Scientist: The target is the CRISPR-associated endoribonuclease Cas2 from Pseudomonadota.

Target sequence: MPLYVISYDLRAPNKDYQPLWDEMDRLGGHKPLQSVYFLNVNTAKAATLREHLAKFIDDNDQLIVVPFDDRPAHQKANSGTNDWINSNL

Starting nanobody, numbered sequentially: QVQLQESGGGLVQAGGSLRLSCVASGRSISGDQMVWFRQAPGKERKFVAAIKNEYIEYAESVKGRFTISRDNAKNTVHLQMNSLKPEDTAVYYCHSQDMDTGDKYWGKGTQVTVSS

Predicted complex (target, then binder):
Amino acid sequence: MPLYVISYDLRAPNKDYQPLWDEMDRLGGHKPLQSVYFLNVNTAKAATLREHLAKFIDDNDQLIVVPFDDRPAHQKANSGTNDWINSNL
Amino acid sequence: QVQLQESGGGLVQAGGSLRLSCVASGRSISGDQMVWFRQAPGKERKFVAAIKNEYIEYAESVKGRFTISRDNAKNTVHLQMNSLKPEDTAVYYCHSQDMDTGDKYWGKGTQVTVSS
Repeated sequence: MPLYVISYDLRAPNKDYQPLWDEMDRLGGHKPLQSVYFLNVNTAKAATLREHLAKFIDDNDQLIVVPFDDRPAHQKANSGTNDWINSNL
Repeated sequence: QVQLQESGGGLVQAGGSLRLSCVASGRSISGDQMVWFRQAPGKERKFVAAIKNEYIEYAESVKGRFTISRDNAKNTVHLQMNSLKPEDTAVYYCHSQDMDTGDKYWGKGTQVTVSS
């Protein structure tokens, strides 16, 4: 099963996005950057994950879902990023 | 932690103008969702205006009369209120949400009273 990186641009200035972040956390996610999540979910299709997450964002928001299987390189990522990668790759 | 302090409220005649400010301390609010709410006596707190980066939204009741803006150098959000009406009378609250952590913060509010 691939890992996923999720990137988004949340454009609604009056929408509470906590339900989006809560759902990604419930899926065992980690937030390495402000607008990015890493997820390890039981789906082989990025489109399935995108469709699910789209329920938690505004119609004008942007979202991309990218599978990965190699160790990502990062600089100044949030605390816990290497621990998450080590536990999920 | 973020502390928000509103100012600029007061008593004004209908048709007049006020400019509210919300100064943040403790952290930069650049990139946060910044929202003005208002609460009239005996009513629930209601959305007035919001800004996140270049994205702006207004409640229908204030469109064309109120303008939200942000001065990141002063860590401040403003609400310019023109053509004020008695129904704009309320305590106005500044609210922020950190888009990285999800943490939410409220100011203590500033009273706006519009006399007829």

Colleague: All structures and binding effects here are model predictions, and experiments might show something different.

Scientist: What does K104H, in the nanobody's CDR3, do?

Colleague: It underperforms the starting design in silico. Lys104 forms a salt bridge with the target's Asp16, while histidine, shorter and mostly uncharged, makes no lasting contact. The binder's Asp100 gains a hydrogen bond to target Asn78, which apparently does not make up the loss.

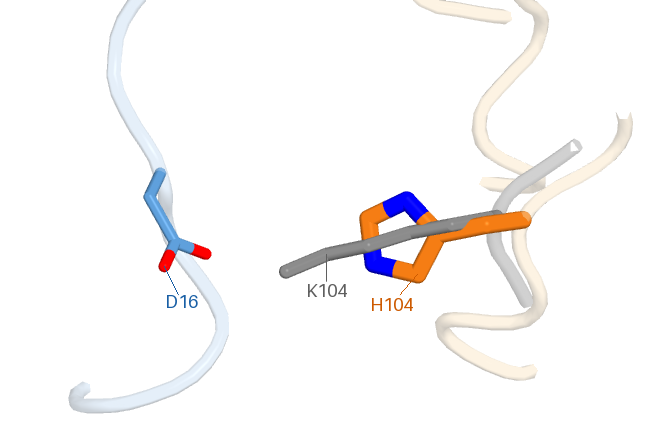
K104H beside target Asp16, with the old side chain gray, the new one orange and the target blue. Throughout, dashed lines are the polar contacts of just the one model drawn; some don't hold up in repeat predictions, and the text doesn't count them.

Scientist: How about Y55W and E57D in CDR2, with G102N in CDR3?

Colleague: That is a far poorer predicted binder, with no reliable placement on the target. Tyr55 originally hydrogen-bonds to target Arg11 and lies against both it and Pro13, while the binder's Glu57 and Gly102 only graze the surface. Tryptophan may fit badly in the tyrosine's place, but the three changes cannot be separated.

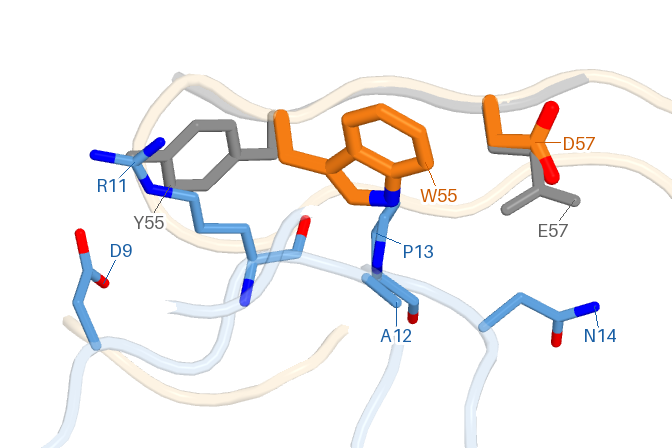
Y55W and E57D laid onto the earlier pose, with target Asp9 and Arg11 through Asn14.

Scientist: And D100T, in CDR3?

Colleague: It performs about the same in silico, so the starting design stays. Asp100 makes a salt bridge with target Lys31 and rests against Gln34. Threonine gives up the charge pair but hydrogen-bonds to Gln34, and the binder's backbone at 99 and 100 now bonds to Lys31. Those bonds may compensate for the bridge.

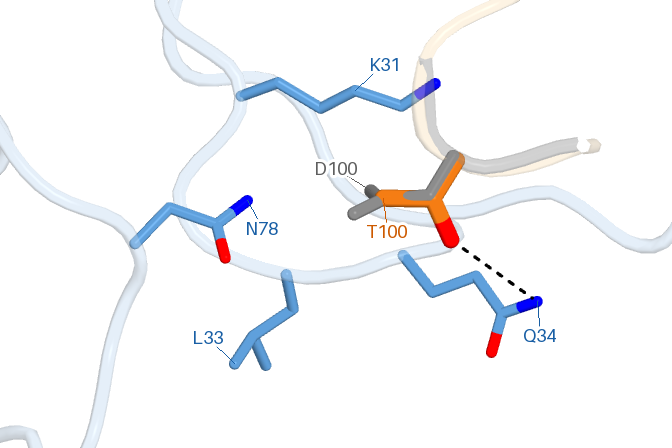
D100T with target Lys31, Leu33, Gln34 and Asn78.

Scientist: What if I51G removes a side chain from CDR2?

Colleague: Predicted binding is essentially unchanged, and Ile51 stays. Both isoleucine and glycine only brush the target's Pro13, so this side chain seems to add little to the interface.

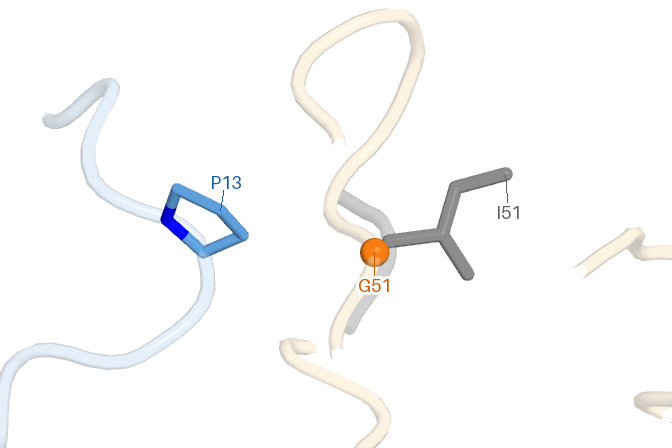
I51G near target Pro13.

Scientist: The next step combines I56M in CDR2 with D98R and K104Y in CDR3.

Colleague: It underperforms badly in silico, and its position on the target is uncertain. The binder's Ile56 and Asp98 have only marginal contacts to lose, with target Pro13 and Trp21 respectively. Tyrosine cannot replace Lys104's salt bridge to Asp16, though the charge reversal at 98 or the methionine could also contribute.

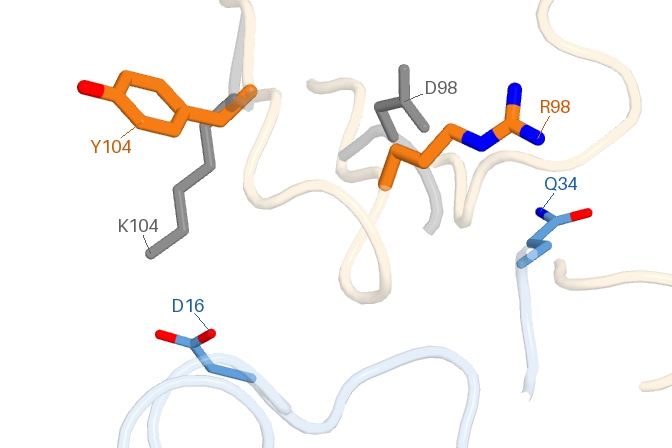
K104Y and D98R laid onto the earlier pose, with target Asp16 and Gln34.

Scientist: What happens with D100P?

Colleague: The result is a much poorer predicted binder, without a dependable pose. Threonine does without the salt bridge to target Lys31, so that loss alone is an unlikely explanation. Proline also lacks a polar side chain and restricts the backbone, which may distort CDR3.

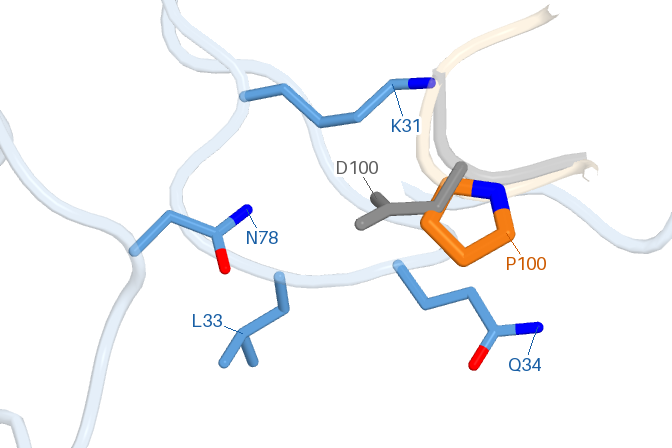
D100P with target Lys31, Leu33, Gln34 and Asn78.

Scientist: Suppose Q33E in CDR1 joins A50W and I56F in CDR2.

Colleague: Together they underperform by a wide margin in silico, and no convincing complex emerges. The binder's Gln33 hydrogen-bonds to the backbone of target Ala12 and Lys15, and Ala50 sits against Pro13 and Asn14. Glutamate loses the amide's hydrogen-bond donor, and the aromatics could crowd this loop, but no single change is isolated.

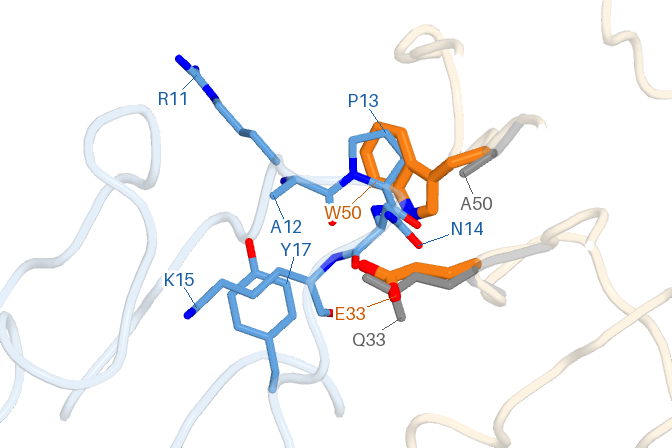
Q33E and A50W laid onto the earlier pose, with target Arg11 through Lys15 and Tyr17.

Scientist: Where does M99L, in CDR3, leave things?

Colleague: With a far poorer predicted binder that has no trustworthy pose. Met99 nestles against the target's Leu10, Tyr17 and Trp21. Leucine is hydrophobic too, but shorter and branched, so this patch may need methionine's reach and flexibility.

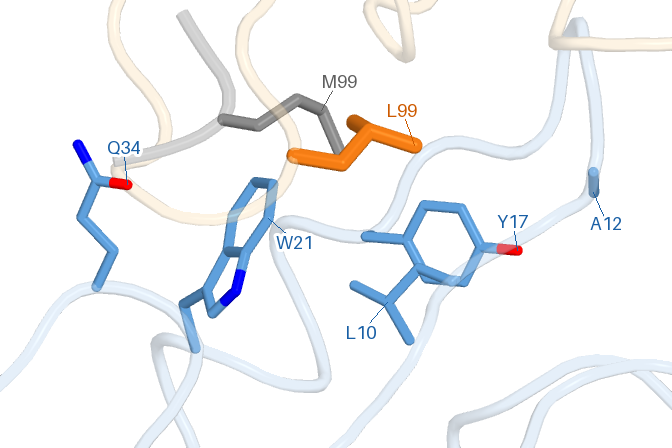
M99L with target Leu10, Ala12, Tyr17, Trp21 and Gln34.

Scientist: And E57I by itself?

Colleague: It underperforms in silico, and its placement becomes doubtful. Glu57 only skims the target's Pro13 and Asn14, so the contacts do not explain the drop.

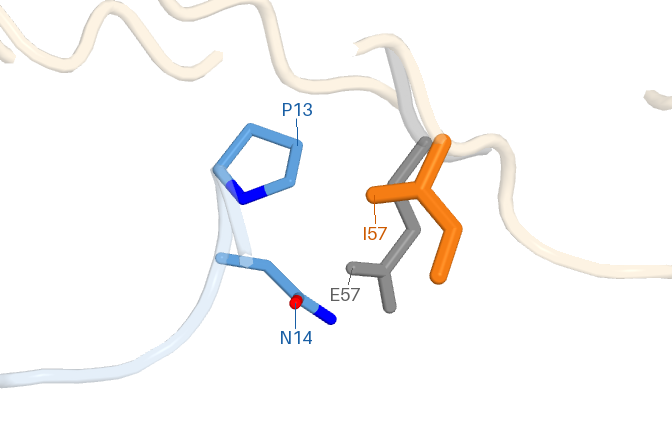
E57I near target Pro13 and Asn14.

Scientist: What comes of Q33Y, A50F and I56L together?

Colleague: A much poorer predicted binder, again with no settled pose. Rings replace the binder's Gln33 and Ala50, both of which lie against target Pro13, and the glutamine's backbone-bonding amide disappears. Crowding is plausible, although any of the changes could be responsible.

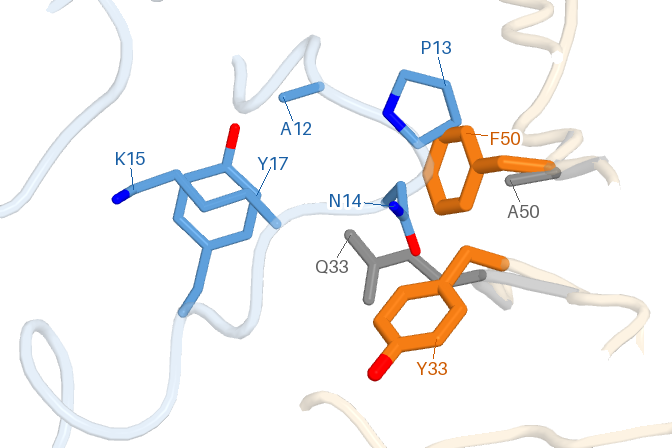
A50F and Q33Y laid onto the earlier pose, with target Ala12 through Lys15 and Tyr17.

Scientist: How does D100I fare?

Colleague: It underperforms in silico and cannot be placed with confidence. Isoleucine is branched like the tolerated threonine but has no hydroxyl, which suggests that the spot beside target Lys31 and Gln34 prefers a polar side chain.

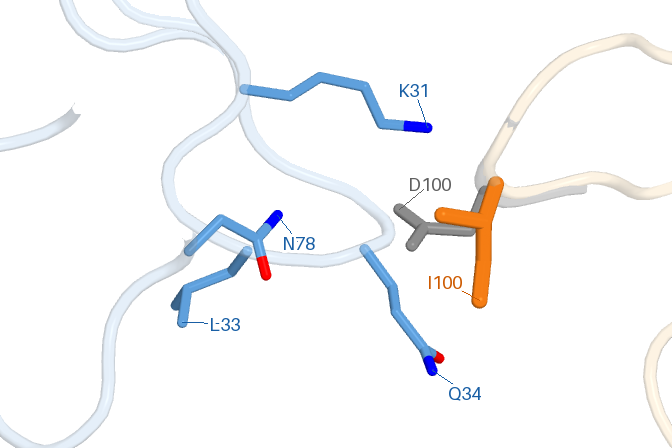
D100I with target Lys31, Leu33, Gln34 and Asn78.

Scientist: What about I51L, Y55L and D100F in one step?

Colleague: That variant is a far poorer predicted binder, and its pose is unreliable. Position 51 has little contact at stake, but Leu55 cannot make tyrosine's hydrogen bond to target Arg11, and Phe100 cannot pair with Lys31. Either loss, or both, could matter.

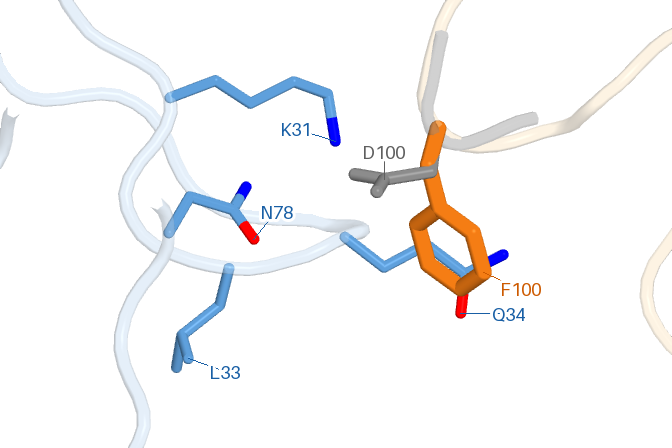
D100F laid onto the earlier pose, with target Lys31, Leu33, Gln34 and Asn78.

Scientist: Then comes K52L, in CDR2.

Colleague: It outperforms the starting design in silico and becomes the best design so far. Lys52 hydrogen-bonds to the backbone of target Leu10 and touches Pro13. Leucine gives up that bond and lies against Arg11 and Pro13, while the binder's Gln33 adds a bond to Pro13's backbone. A compact, neutral side chain probably suits a site next to a proline ring and a positive arginine.

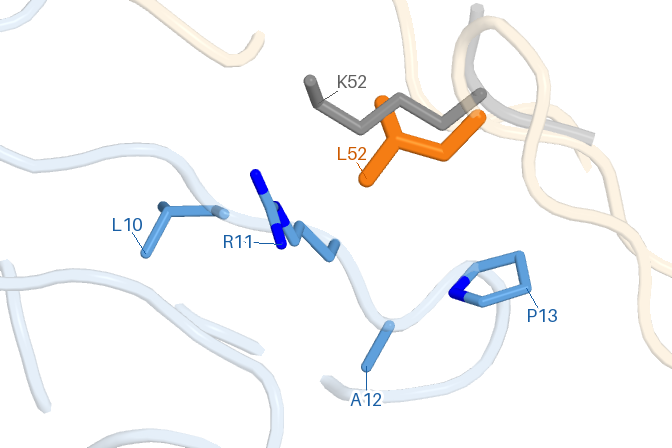
K52L with target Leu10, Arg11, Ala12 and Pro13.

Scientist: On that design, what do I51L, D100N and G102E do?

Colleague: They give a better predicted binder, and all three carry forward. Gly102 hardly reaches the target, whereas Glu102 rests on Trp21, hydrogen-bonds to Tyr37 and forms a salt bridge with Lys31, although it sits near the like-charged Asp25. Asn100 gives up aspartate's bridge but hydrogen-bonds to target Asn78 and the backbone of Gln34, and the binder's backbone at 99 and 100 bonds to Lys31.

The binder's Met99 trades target Leu10 and Tyr17 for Gln34, Leu52 loses Arg11, and Leu51 still only grazes Pro13. The richer polar network may explain the gain, but no change can be credited alone.

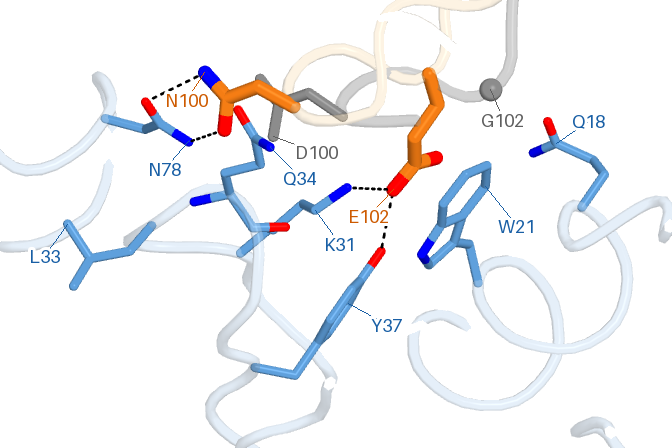
D100N and G102E with target Gln18, Trp21, Lys31, Leu33, Gln34, Tyr37 and Asn78.

Scientist: And adding G31T in CDR1?

Colleague: This outperforms the best design so far in silico, so it is kept. The binder's Gly31 has no stable contact, and threonine only brushes target Gln34. Elsewhere, Glu102 gains a hydrogen bond to target Gln18, so the benefit may be indirect, perhaps from steadier loops.

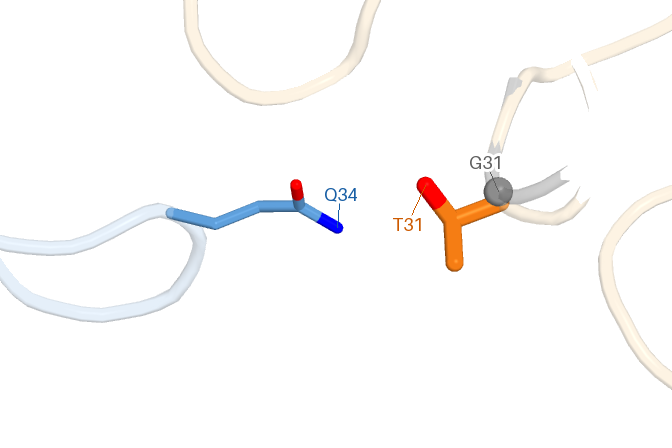
G31T near target Gln34.

Scientist: What does L52F do from there?

Colleague: It underperforms heavily in silico, and Leu52 stays. In the best design so far, leucine lies against target Leu10 and Pro13, and phenylalanine touches the same pair. The binder's Glu102 loses its bond to Gln18. The larger ring may shift the nanobody, but the contacts hardly account for so large a drop.

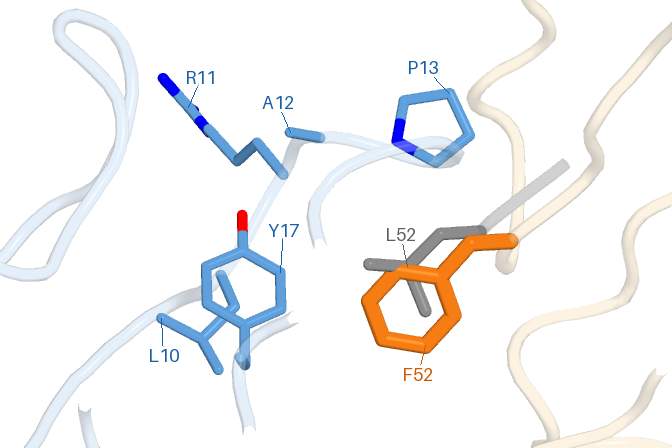
L52F with target Leu10 through Pro13 and Tyr17.

Scientist: How does Y55F compare?

Colleague: It is a poorer predicted binder, so Tyr55 remains. Phenylalanine keeps the ring against target Arg11 and Pro13 but loses the hydrogen bond to Arg11, which points to a useful role for the hydroxyl.

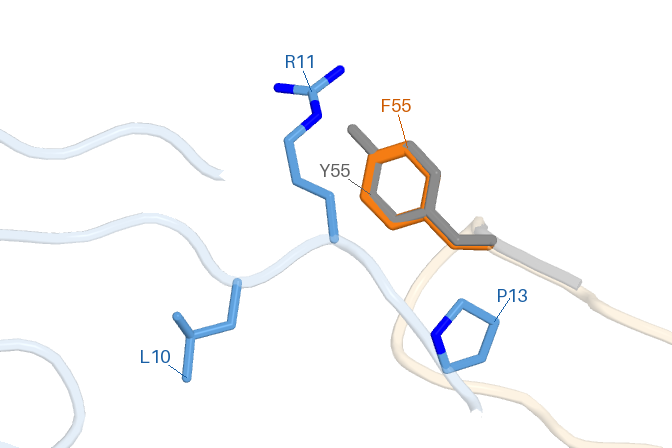
Y55F with target Leu10, Arg11 and Pro13.

Scientist: And N100H?

Colleague: It underperforms the best design so far by a long way in silico, and Asn100 stays. Histidine keeps asparagine's hydrogen bonds and adds contact with target Leu33. However, the binder's Met99 trades Gln34 for Leu10, Leu52 loses Leu10, and Glu102 loses its bond to Gln18. The bulkier ring may unsettle the rest of the interface.

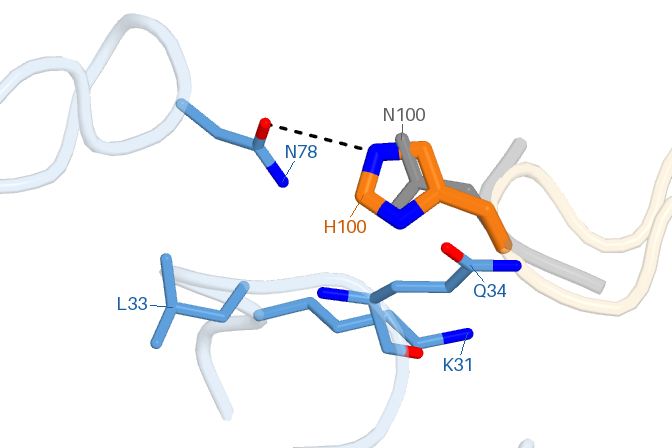
N100H with target Lys31, Leu33, Gln34 and Asn78.

Scientist: Which design is the best overall?

Colleague: The one carrying G31T, I51L, K52L, D100N and G102E. It is a far better predicted binder than the start, with a confidently modelled interface.

Final sequence: QVQLQESGGGLVQAGGSLRLSCVASGRSISTDQMVWFRQAPGKERKFVAALLNEYIEYAESVKGRFTISRDNAKNTVHLQMNSLKPEDTAVYYCHSQDMNTEDKYWGKGTQVTVSS

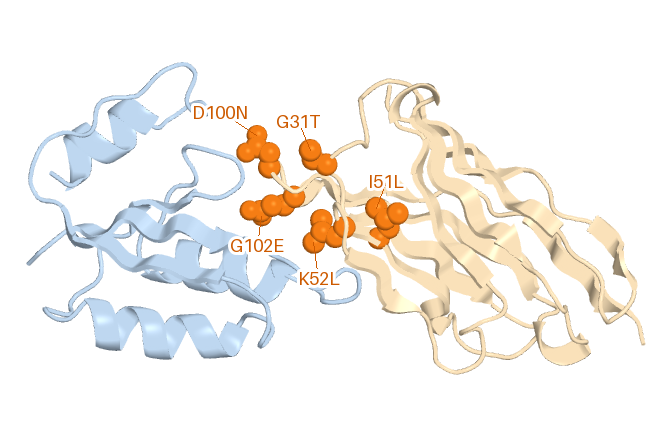
The final complex, with the target pale blue, the binder pale orange and the changed side chains as orange spheres.

Scientist: So what does this target want from a binder?

Colleague: The predictions favor a close fit around the target's loop from Leu10 to Lys15. The binder's Gln33 hydrogen-bonds to its backbone, Phe47 and the small Ala50 meet Asn14, a medium-sized aliphatic Leu52 rests on Leu10 and Pro13, and Tyr55 offers Arg11 both a ring and a hydroxyl.

In CDR3, they favor flexible Met99 against target Trp21, with Gln97 alongside bonding to Gln18, and a small polar residue at 100 near Lys31, Gln34 and Asn78. Glu102, introduced with other changes, reaches Gln18, Tyr37 and Lys31. Threonine is preferred to glycine at binder position 31, and Glu57 and Lys104 are worth keeping, although the lysine's early salt bridge is not among the final contacts.

They disfavor phenylalanine at 52 or 55, isoleucine at 57, leucine at 99, histidine at 104, and proline, isoleucine or histidine at 100. Aromatics at 33 and 50 also look risky, though that evidence comes only from combined changes.